The target was a protein from Gammaproteobacteria annotated as containing an (S)-ureidoglycine aminohydrolase cupin domain. Its binding site lay mostly on β-strands, where aromatic side chains sat among charged ones.

Target sequence: MIKIEKPDPKKLEEIKQWEVWEKEPCTFDHDQQKTESFYIIEGKASLSTDTGINVDISAGNLVTVESGQIVHWHVHETIKKHFRFYD

Starting nanobody: QVQLVESGGGLVQAGGSLRLSCAASGYTSSIARMGWYRQAPGKERELVAGIYLDRSFTYYADSVKGRFTISRDNAKNTVYLQMNSLKPEDTAVYYCAAARDDHGAPGYWGQGTQVTVSS

Residues are numbered sequentially along each chain, not by an antibody scheme. The site centred on the target's strand from E19 to K23, which met the binder's framework and CDR2, and extended to target H30, K81 and F85, which faced CDR3. All structures and shifts in binding described here were computed, not measured. Each mutant was made from, and compared with, the best design so far, called the template.

## Mutant 1

R55→M changed a CDR2 residue that hydrogen-bonded to the backbone of target E22, and G104→F a CDR3 residue that grazed target F83 and F85. Predicted affinity was lower, and no reliable pose emerged. Methionine's side chain cannot donate that bond, and phenylalanine may have crowded the loop.

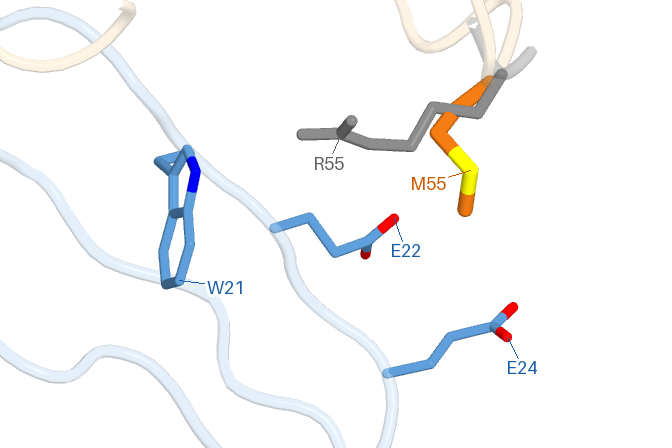
R55→M, overlaid on the template's pose near target W21, E22 and E24, with the old side chain gray, the new one orange and target residues blue. Here and below, any dashes link polar atoms that lie close in one sampled model; the text counts only contacts that most of the models share.

## Mutant 2

H103→M, A105→D and G107→D all lay in CDR3. H103 had packed against target W21, H30 and K81 and hydrogen-bonded to E36 and K81; A105 had brushed target F85, and G107 had no lasting contact. By the model, the mutant was less likely to bind. Its placement was uncertain, leaving it unclear whether the lost hydrogen bonds or added charges mattered.

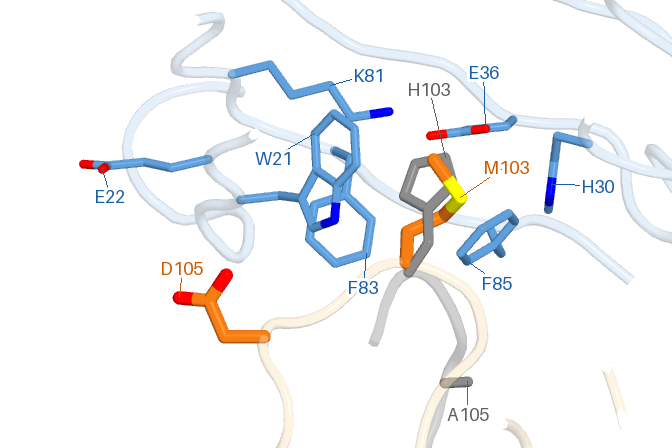
H103→M and A105→D beside target W21, H30, E36, K81 and F85.

## Mutant 3

H103→M was next paired with D101→Y, at a residue that only skimmed target H30. Predicted affinity again fell, with no dependable pose. Nothing here evidently made up for the histidine's polar contacts, though the tyrosine could also have contributed.

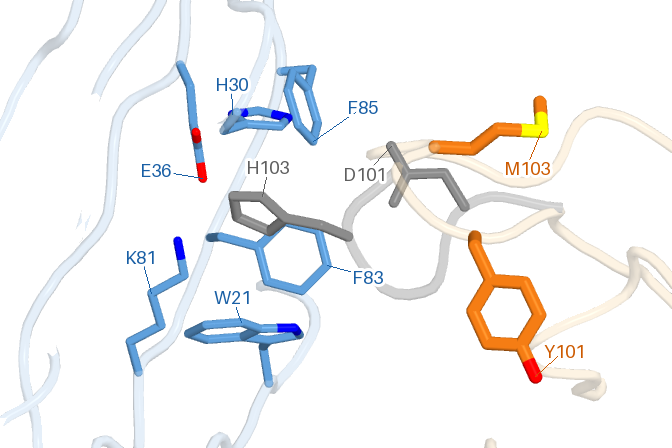
H103→M and D101→Y on the template's pose, near target W21, H30, E36 and K81.

## Mutant 4

D101→Y, H103→M and A105→D together replaced the histidine and the residues lightly touching target H30 and F85. The model rated binding less likely and could not settle on a complex. The aspartate therefore did not rescue the previous pair in this background.

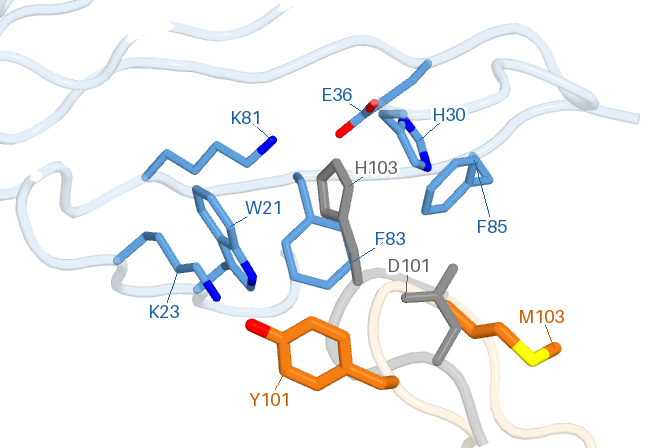
H103→M and D101→Y superimposed on the template's pose, with target W21, K23, H30 and K81.

## Mutant 5

H103→M was combined with M34→V, at a CDR1 residue without steady target contact, and D102→E, at one that grazed target W21 and K23. Predicted affinity was much higher, and this became the template.

E102 hydrogen-bonded to target W21 and formed a salt bridge with K23, plausibly through its longer reach. M103 lay against target W21, F28, H30 and W73, an aromatic cluster suited to a flexible, nonpolar side chain. Binder A105 gained packing on target K34, while V34 stayed out of contact. Since methionine had not sufficed earlier, the gain probably depended on the combination.

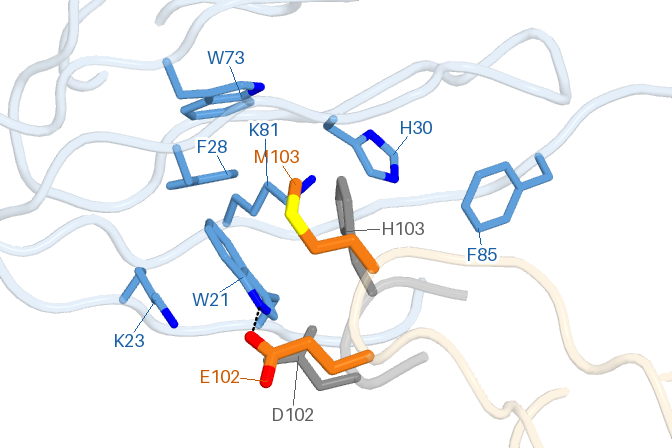
H103→M and D102→E among target W21, K23, F28, H30 and W73.

## Mutant 6

The changes were F57→L, Y59→S and E102→L. F57 had rested on target V20 and E22, Y59 had packed on E19 and V20 and hydrogen-bonded to E19, and E102 had bonded to W21 and K23. The mutant was far less likely to bind, by the model, and had no trustworthy pose. Smaller CDR2 side chains probably covered the strand poorly, and leucine at 102 offered no polar group.

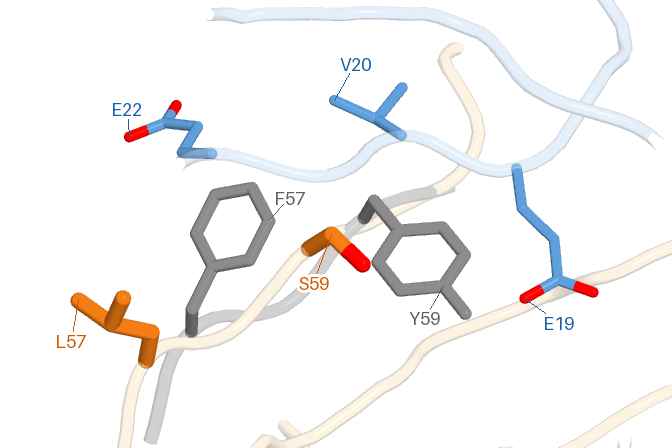
F57→L and Y59→S beside target E19, V20 and E22.

## Mutant 7

A99→S changed a residue with no regular contact, M103→H the one in the target's aromatic cluster, and A105→E one packed on target K34 and F85. Predicted affinity dropped sharply, and the complex was unresolved. Histidine may have suited the cluster less well, but the other changes could share the blame.

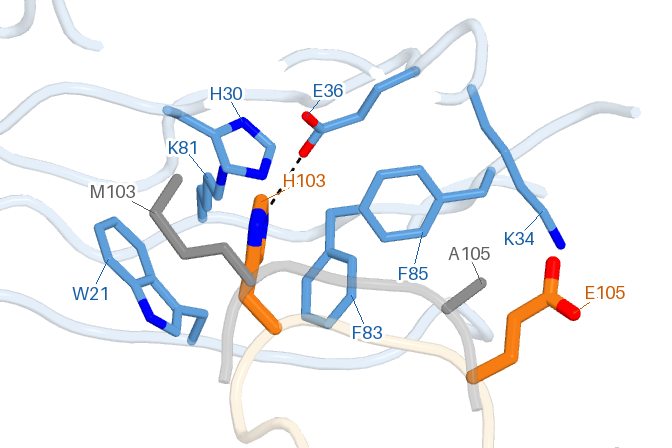
M103→H and A105→E near target W21, H30, K34 and F85.

## Mutant 8

Y59→W, D101→E and A105→Y enlarged three side chains. Y59 had bonded to target E19, D101 in this template to target H30, and A105 had lain against target K34 and F85. The model found binding much less likely and gave no firm placement. Tryptophan lacks the tyrosine hydroxyl, and the added bulk may not have fitted.

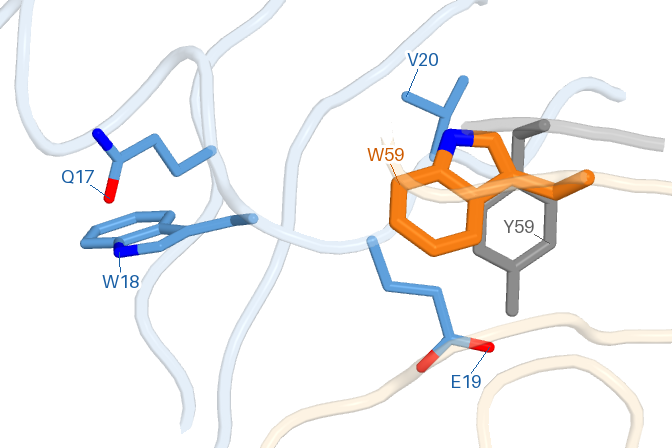
Y59→W beside target Q17, W18, E19 and V20.

## Mutant 9

E102→D and M103→H restored the starting residues opposite target K23 and the aromatic cluster, leaving V34 as the only difference from the start. Predicted affinity was far lower.

D102 only grazed target W21, and the salt bridge was gone, as was the bond from binder D101 to target H30. H103 still packed in the cluster and hydrogen-bonded to target H30 and K81, so touching those rings was not enough. V34 alone evidently did not account for the earlier gain.

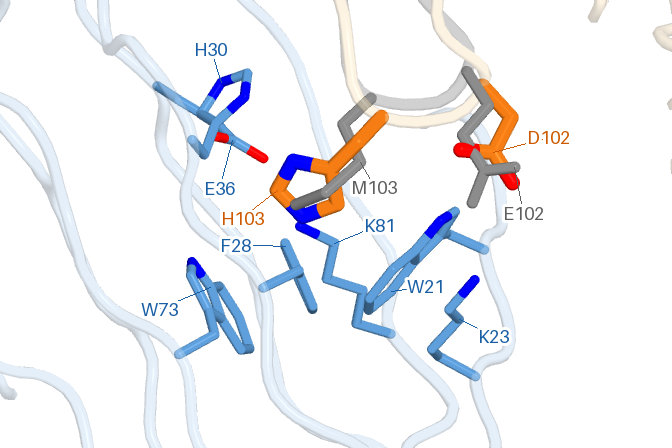
M103→H and E102→D among target W21, K23, F28, H30, W73 and K81.

## Mutant 10

Y52→D, F57→L and Y59→M removed three CDR2 rings. Y52 had hydrogen-bonded to the backbone of target V20 and packed on W21, while the others covered E19, V20 and E22. Binding became far less likely in the model, with no credible pose. Lost aromatic packing and a new negative charge near an acidic strand were both plausible causes.

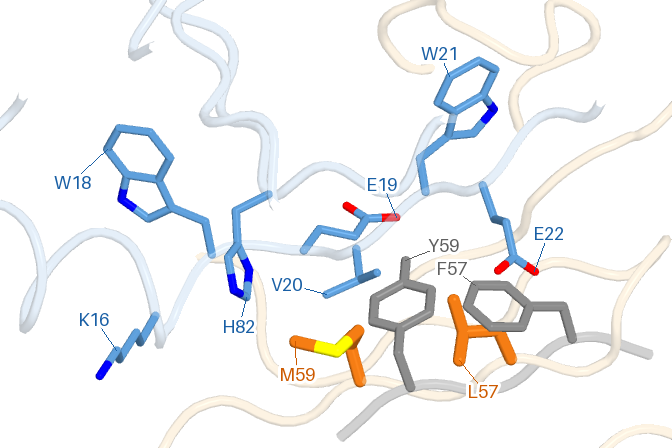
Y59→M and F57→L along target E19, V20, W21 and E22.

## Mutant 11

F57→N replaced the ring over target V20 and E22, and G104→R the glycine just touching target F85. A large fall in predicted affinity followed, and the binder could not be placed reliably. Asparagine offers little nonpolar surface, and position 104 may have had no room for a large side chain, as mutant 1 also suggested.

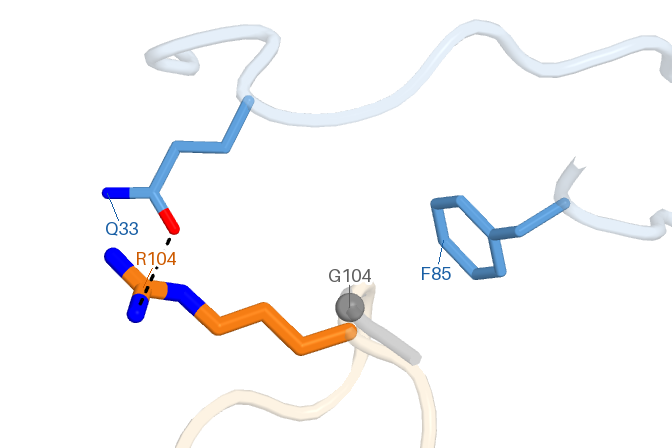
G104→R near target Q33 and F85.

## Mutant 12

R33→K altered a CDR1 residue that formed a salt bridge with target E19 and packed on F83. F57→I and Y59→H altered the rings on target E19, V20 and E22. By the model, this mutant was much less likely to bind, and its pose was uncertain. Lysine kept the charge but lacked arginine's flat, multiply bonding tip, and both CDR2 replacements were smaller.

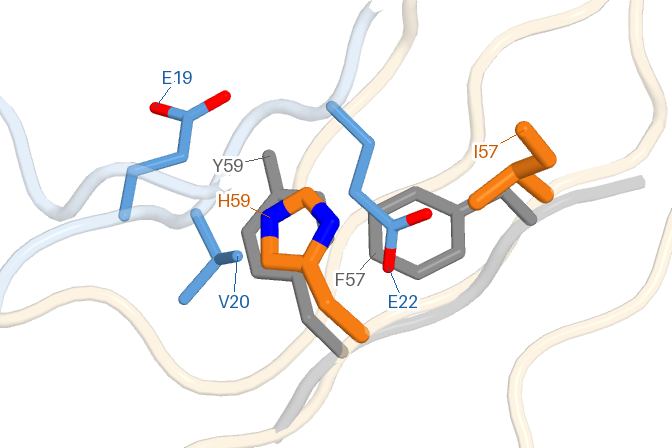
Y59→H and F57→I beside target E19, V20 and E22.

## Mutant 13

A105→D changed the residue against target K34 and F85, and P106→L its neighbour, which had no stable contact. Predicted affinity rose, and both changes passed into the template.

D105 kept the packing and added a salt bridge with target K34. L106 brushed target E19, while binder D101 lost its bond to target H30. The charge pairing was the likeliest benefit, although removing proline may also have relaxed the loop. Aspartate had not rescued mutants 2 and 4, so any benefit seemed to depend on its surroundings.

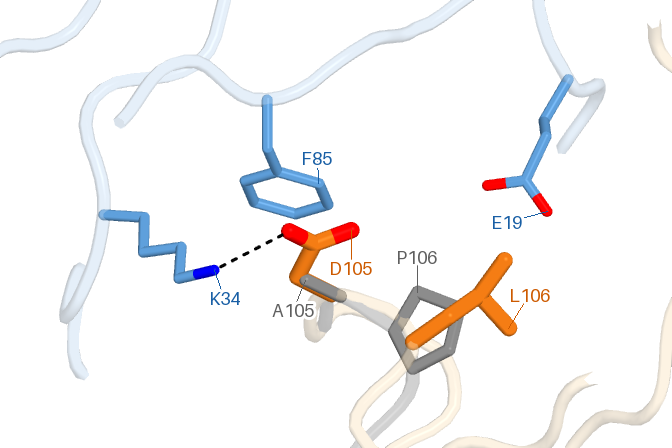
A105→D and P106→L with target E19, K34 and F85.

## Mutant 14

Y52→W and R55→N changed the residues bonded to the target backbone at V20 and E22, and E102→I the partner of target W21 and K23. Predicted affinity was much lower, without a convincing pose. All three sets of polar contacts were at risk, since tryptophan has a different shape, asparagine is short and isoleucine is nonpolar.

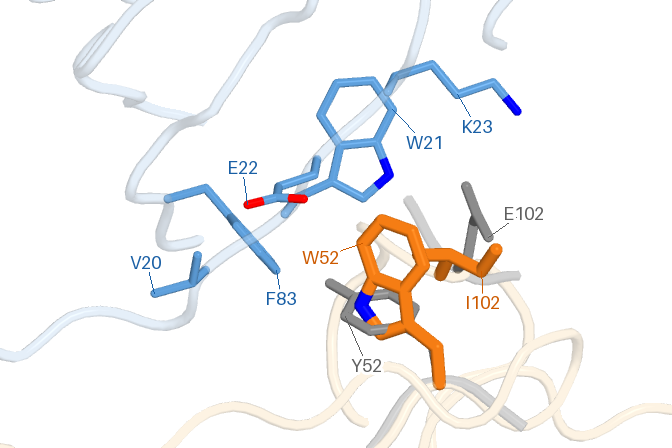
Y52→W and E102→I laid onto the template's pose, near target V20, W21, E22 and K23.

## Mutant 15

F57→W and Y59→R replaced the rings lying along target E19 to E22, and D105→S the acid paired with target K34. The model judged binding far less likely and found no secure arrangement. Serine could not keep the salt bridge, and neither a larger ring nor a positive charge near E19 appeared to compensate.

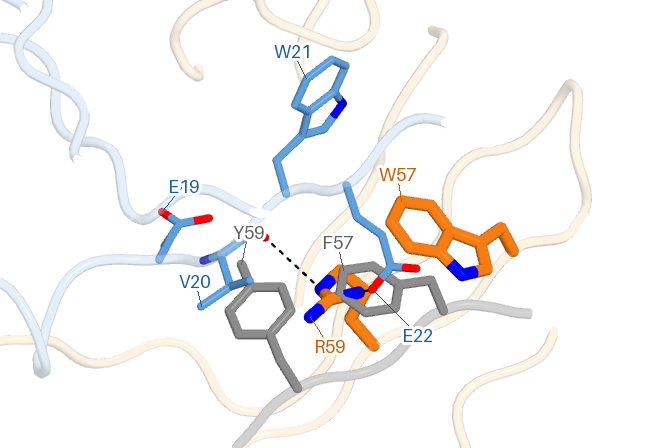
Y59→R and F57→W along target E19, V20, W21 and E22.

## Mutant 16

R33→S, E102→I and M103→L affected the residues engaging target E19 and F83, W21 and K23, and the aromatic cluster, respectively. Predicted affinity fell steeply, and the pose was indeterminate. Two salt bridges had become impossible, which might explain the result regardless of whether leucine could stand in for methionine.

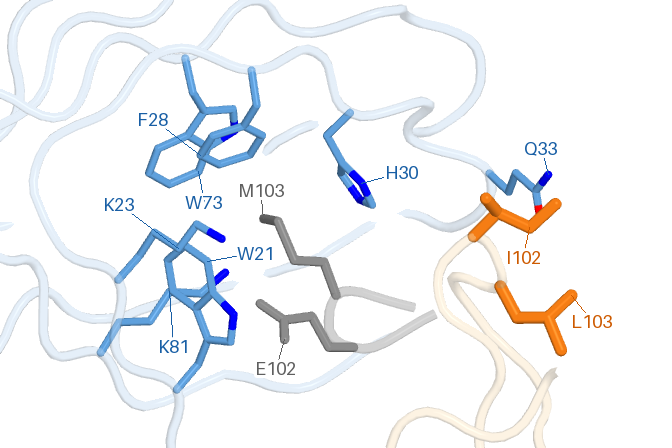
M103→L and E102→I on the template's pose, among target W21, K23, F28, H30 and W73.

## Mutant 17

Y52→N and F57→Y changed rings packed on target W21 and its strand, and G104→P the glycine beside target F85. This mutant was far less likely to bind, by the model, and no pose was well supported. Asparagine gave up a ring and proline would restrict the loop's backbone, so the added hydroxyl at 57 could not be judged alone.

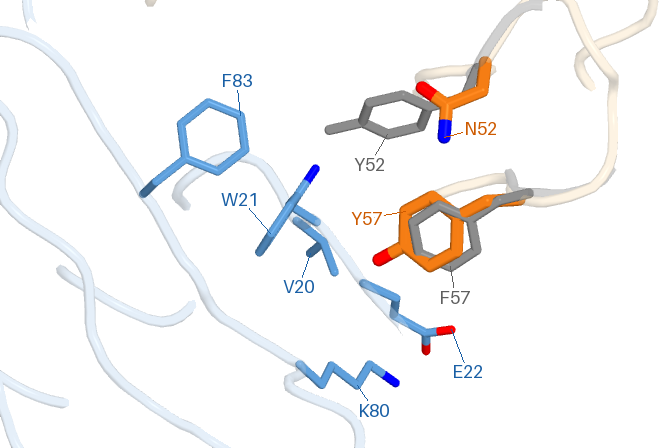
F57→Y and Y52→N overlaid on the template's pose, near target V20, W21, E22 and K80.

## Mutant 18

The changes were D101→Y, E102→D and G107→D. D101 had been grazing target H30, E102 had bonded to target W21 and K23, and G107 had no persistent contact. Predicted affinity was higher, making this the template.

D102 kept the hydrogen bond to target W21 but not the salt bridge, and neither Y101 nor D107 touched the target steadily. The contacts did not explain the gain. They did suggest that the K23 bridge was dispensable here, and that mutant 9 had suffered more from losing methionine.

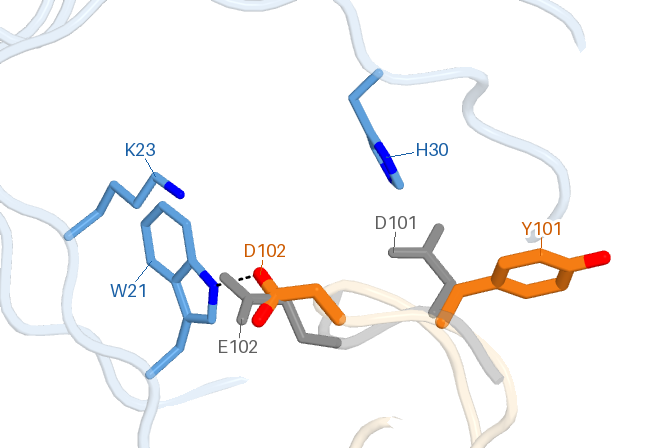
E102→D and D101→Y near target W21, K23 and H30.

## Mutant 19

F57→M replaced a ring now packed on target V20, W21, E22 and K80. It came with R100→T, at a residue lacking steady contact, and M103→H, in the aromatic cluster. The model made binding much less likely and left the pose in doubt. This fitted a preference for F57 and M103, without separating their effects.

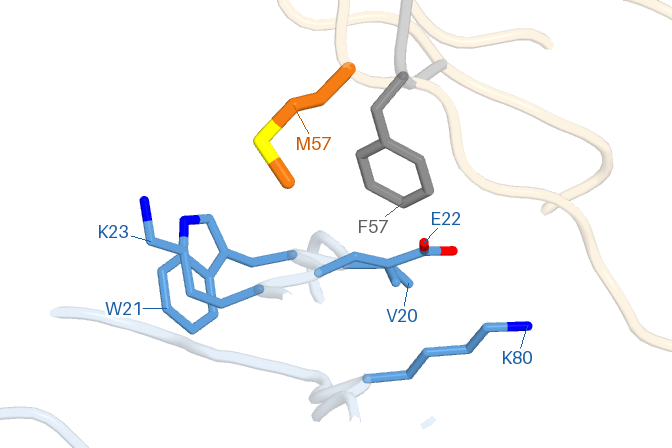
F57→M beside target V20, W21, E22 and K80.

## What the target wants

Mutant 18 was the best design, with a confidently modelled interface and much higher predicted affinity than the start. It carried M34→V, D101→Y, H103→M, A105→D, P106→L and G107→D.

Final sequence: QVQLVESGGGLVQAGGSLRLSCAASGYTSSIARVGWYRQAPGKERELVAGIYLDRSFTYYADSVKGRFTISRDNAKNTVYLQMNSLKPEDTAVYYCAAARYDMGDLDYWGQGTQVTVSS

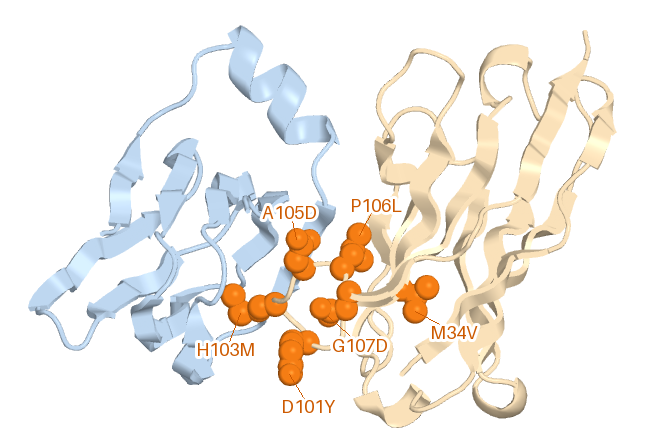
The final complex, with the target pale blue, the binder pale orange and side chains that differ from the start as orange spheres.

The predictions favored preserving the binder's hold on the target's E19 to E22 strand. Target E19 took a salt bridge from R33, hydrogen bonds from Y37 and Y59, and packing from L47. Binder Y52 and R55 bonded to the strand's backbone, while the rings of Y52, F57 and Y59 covered it. Every mutant altering R33 or these CDR2 residues had lower predicted affinity, though always with other changes present.

In CDR3, the predictions favored methionine at 103 against target W21, F28, H30 and W73, an acid at 102 bonded to target W21, and aspartate at 105 paired with target K34. These preferences depended on context, since the changes in mutants 2 to 4 lowered predicted affinity at first yet all appeared in the final design. The results argued against shrinking the CDR2 rings, putting a nonpolar residue at 102, returning histidine to 103, or replacing G104 with anything bulky or rigid.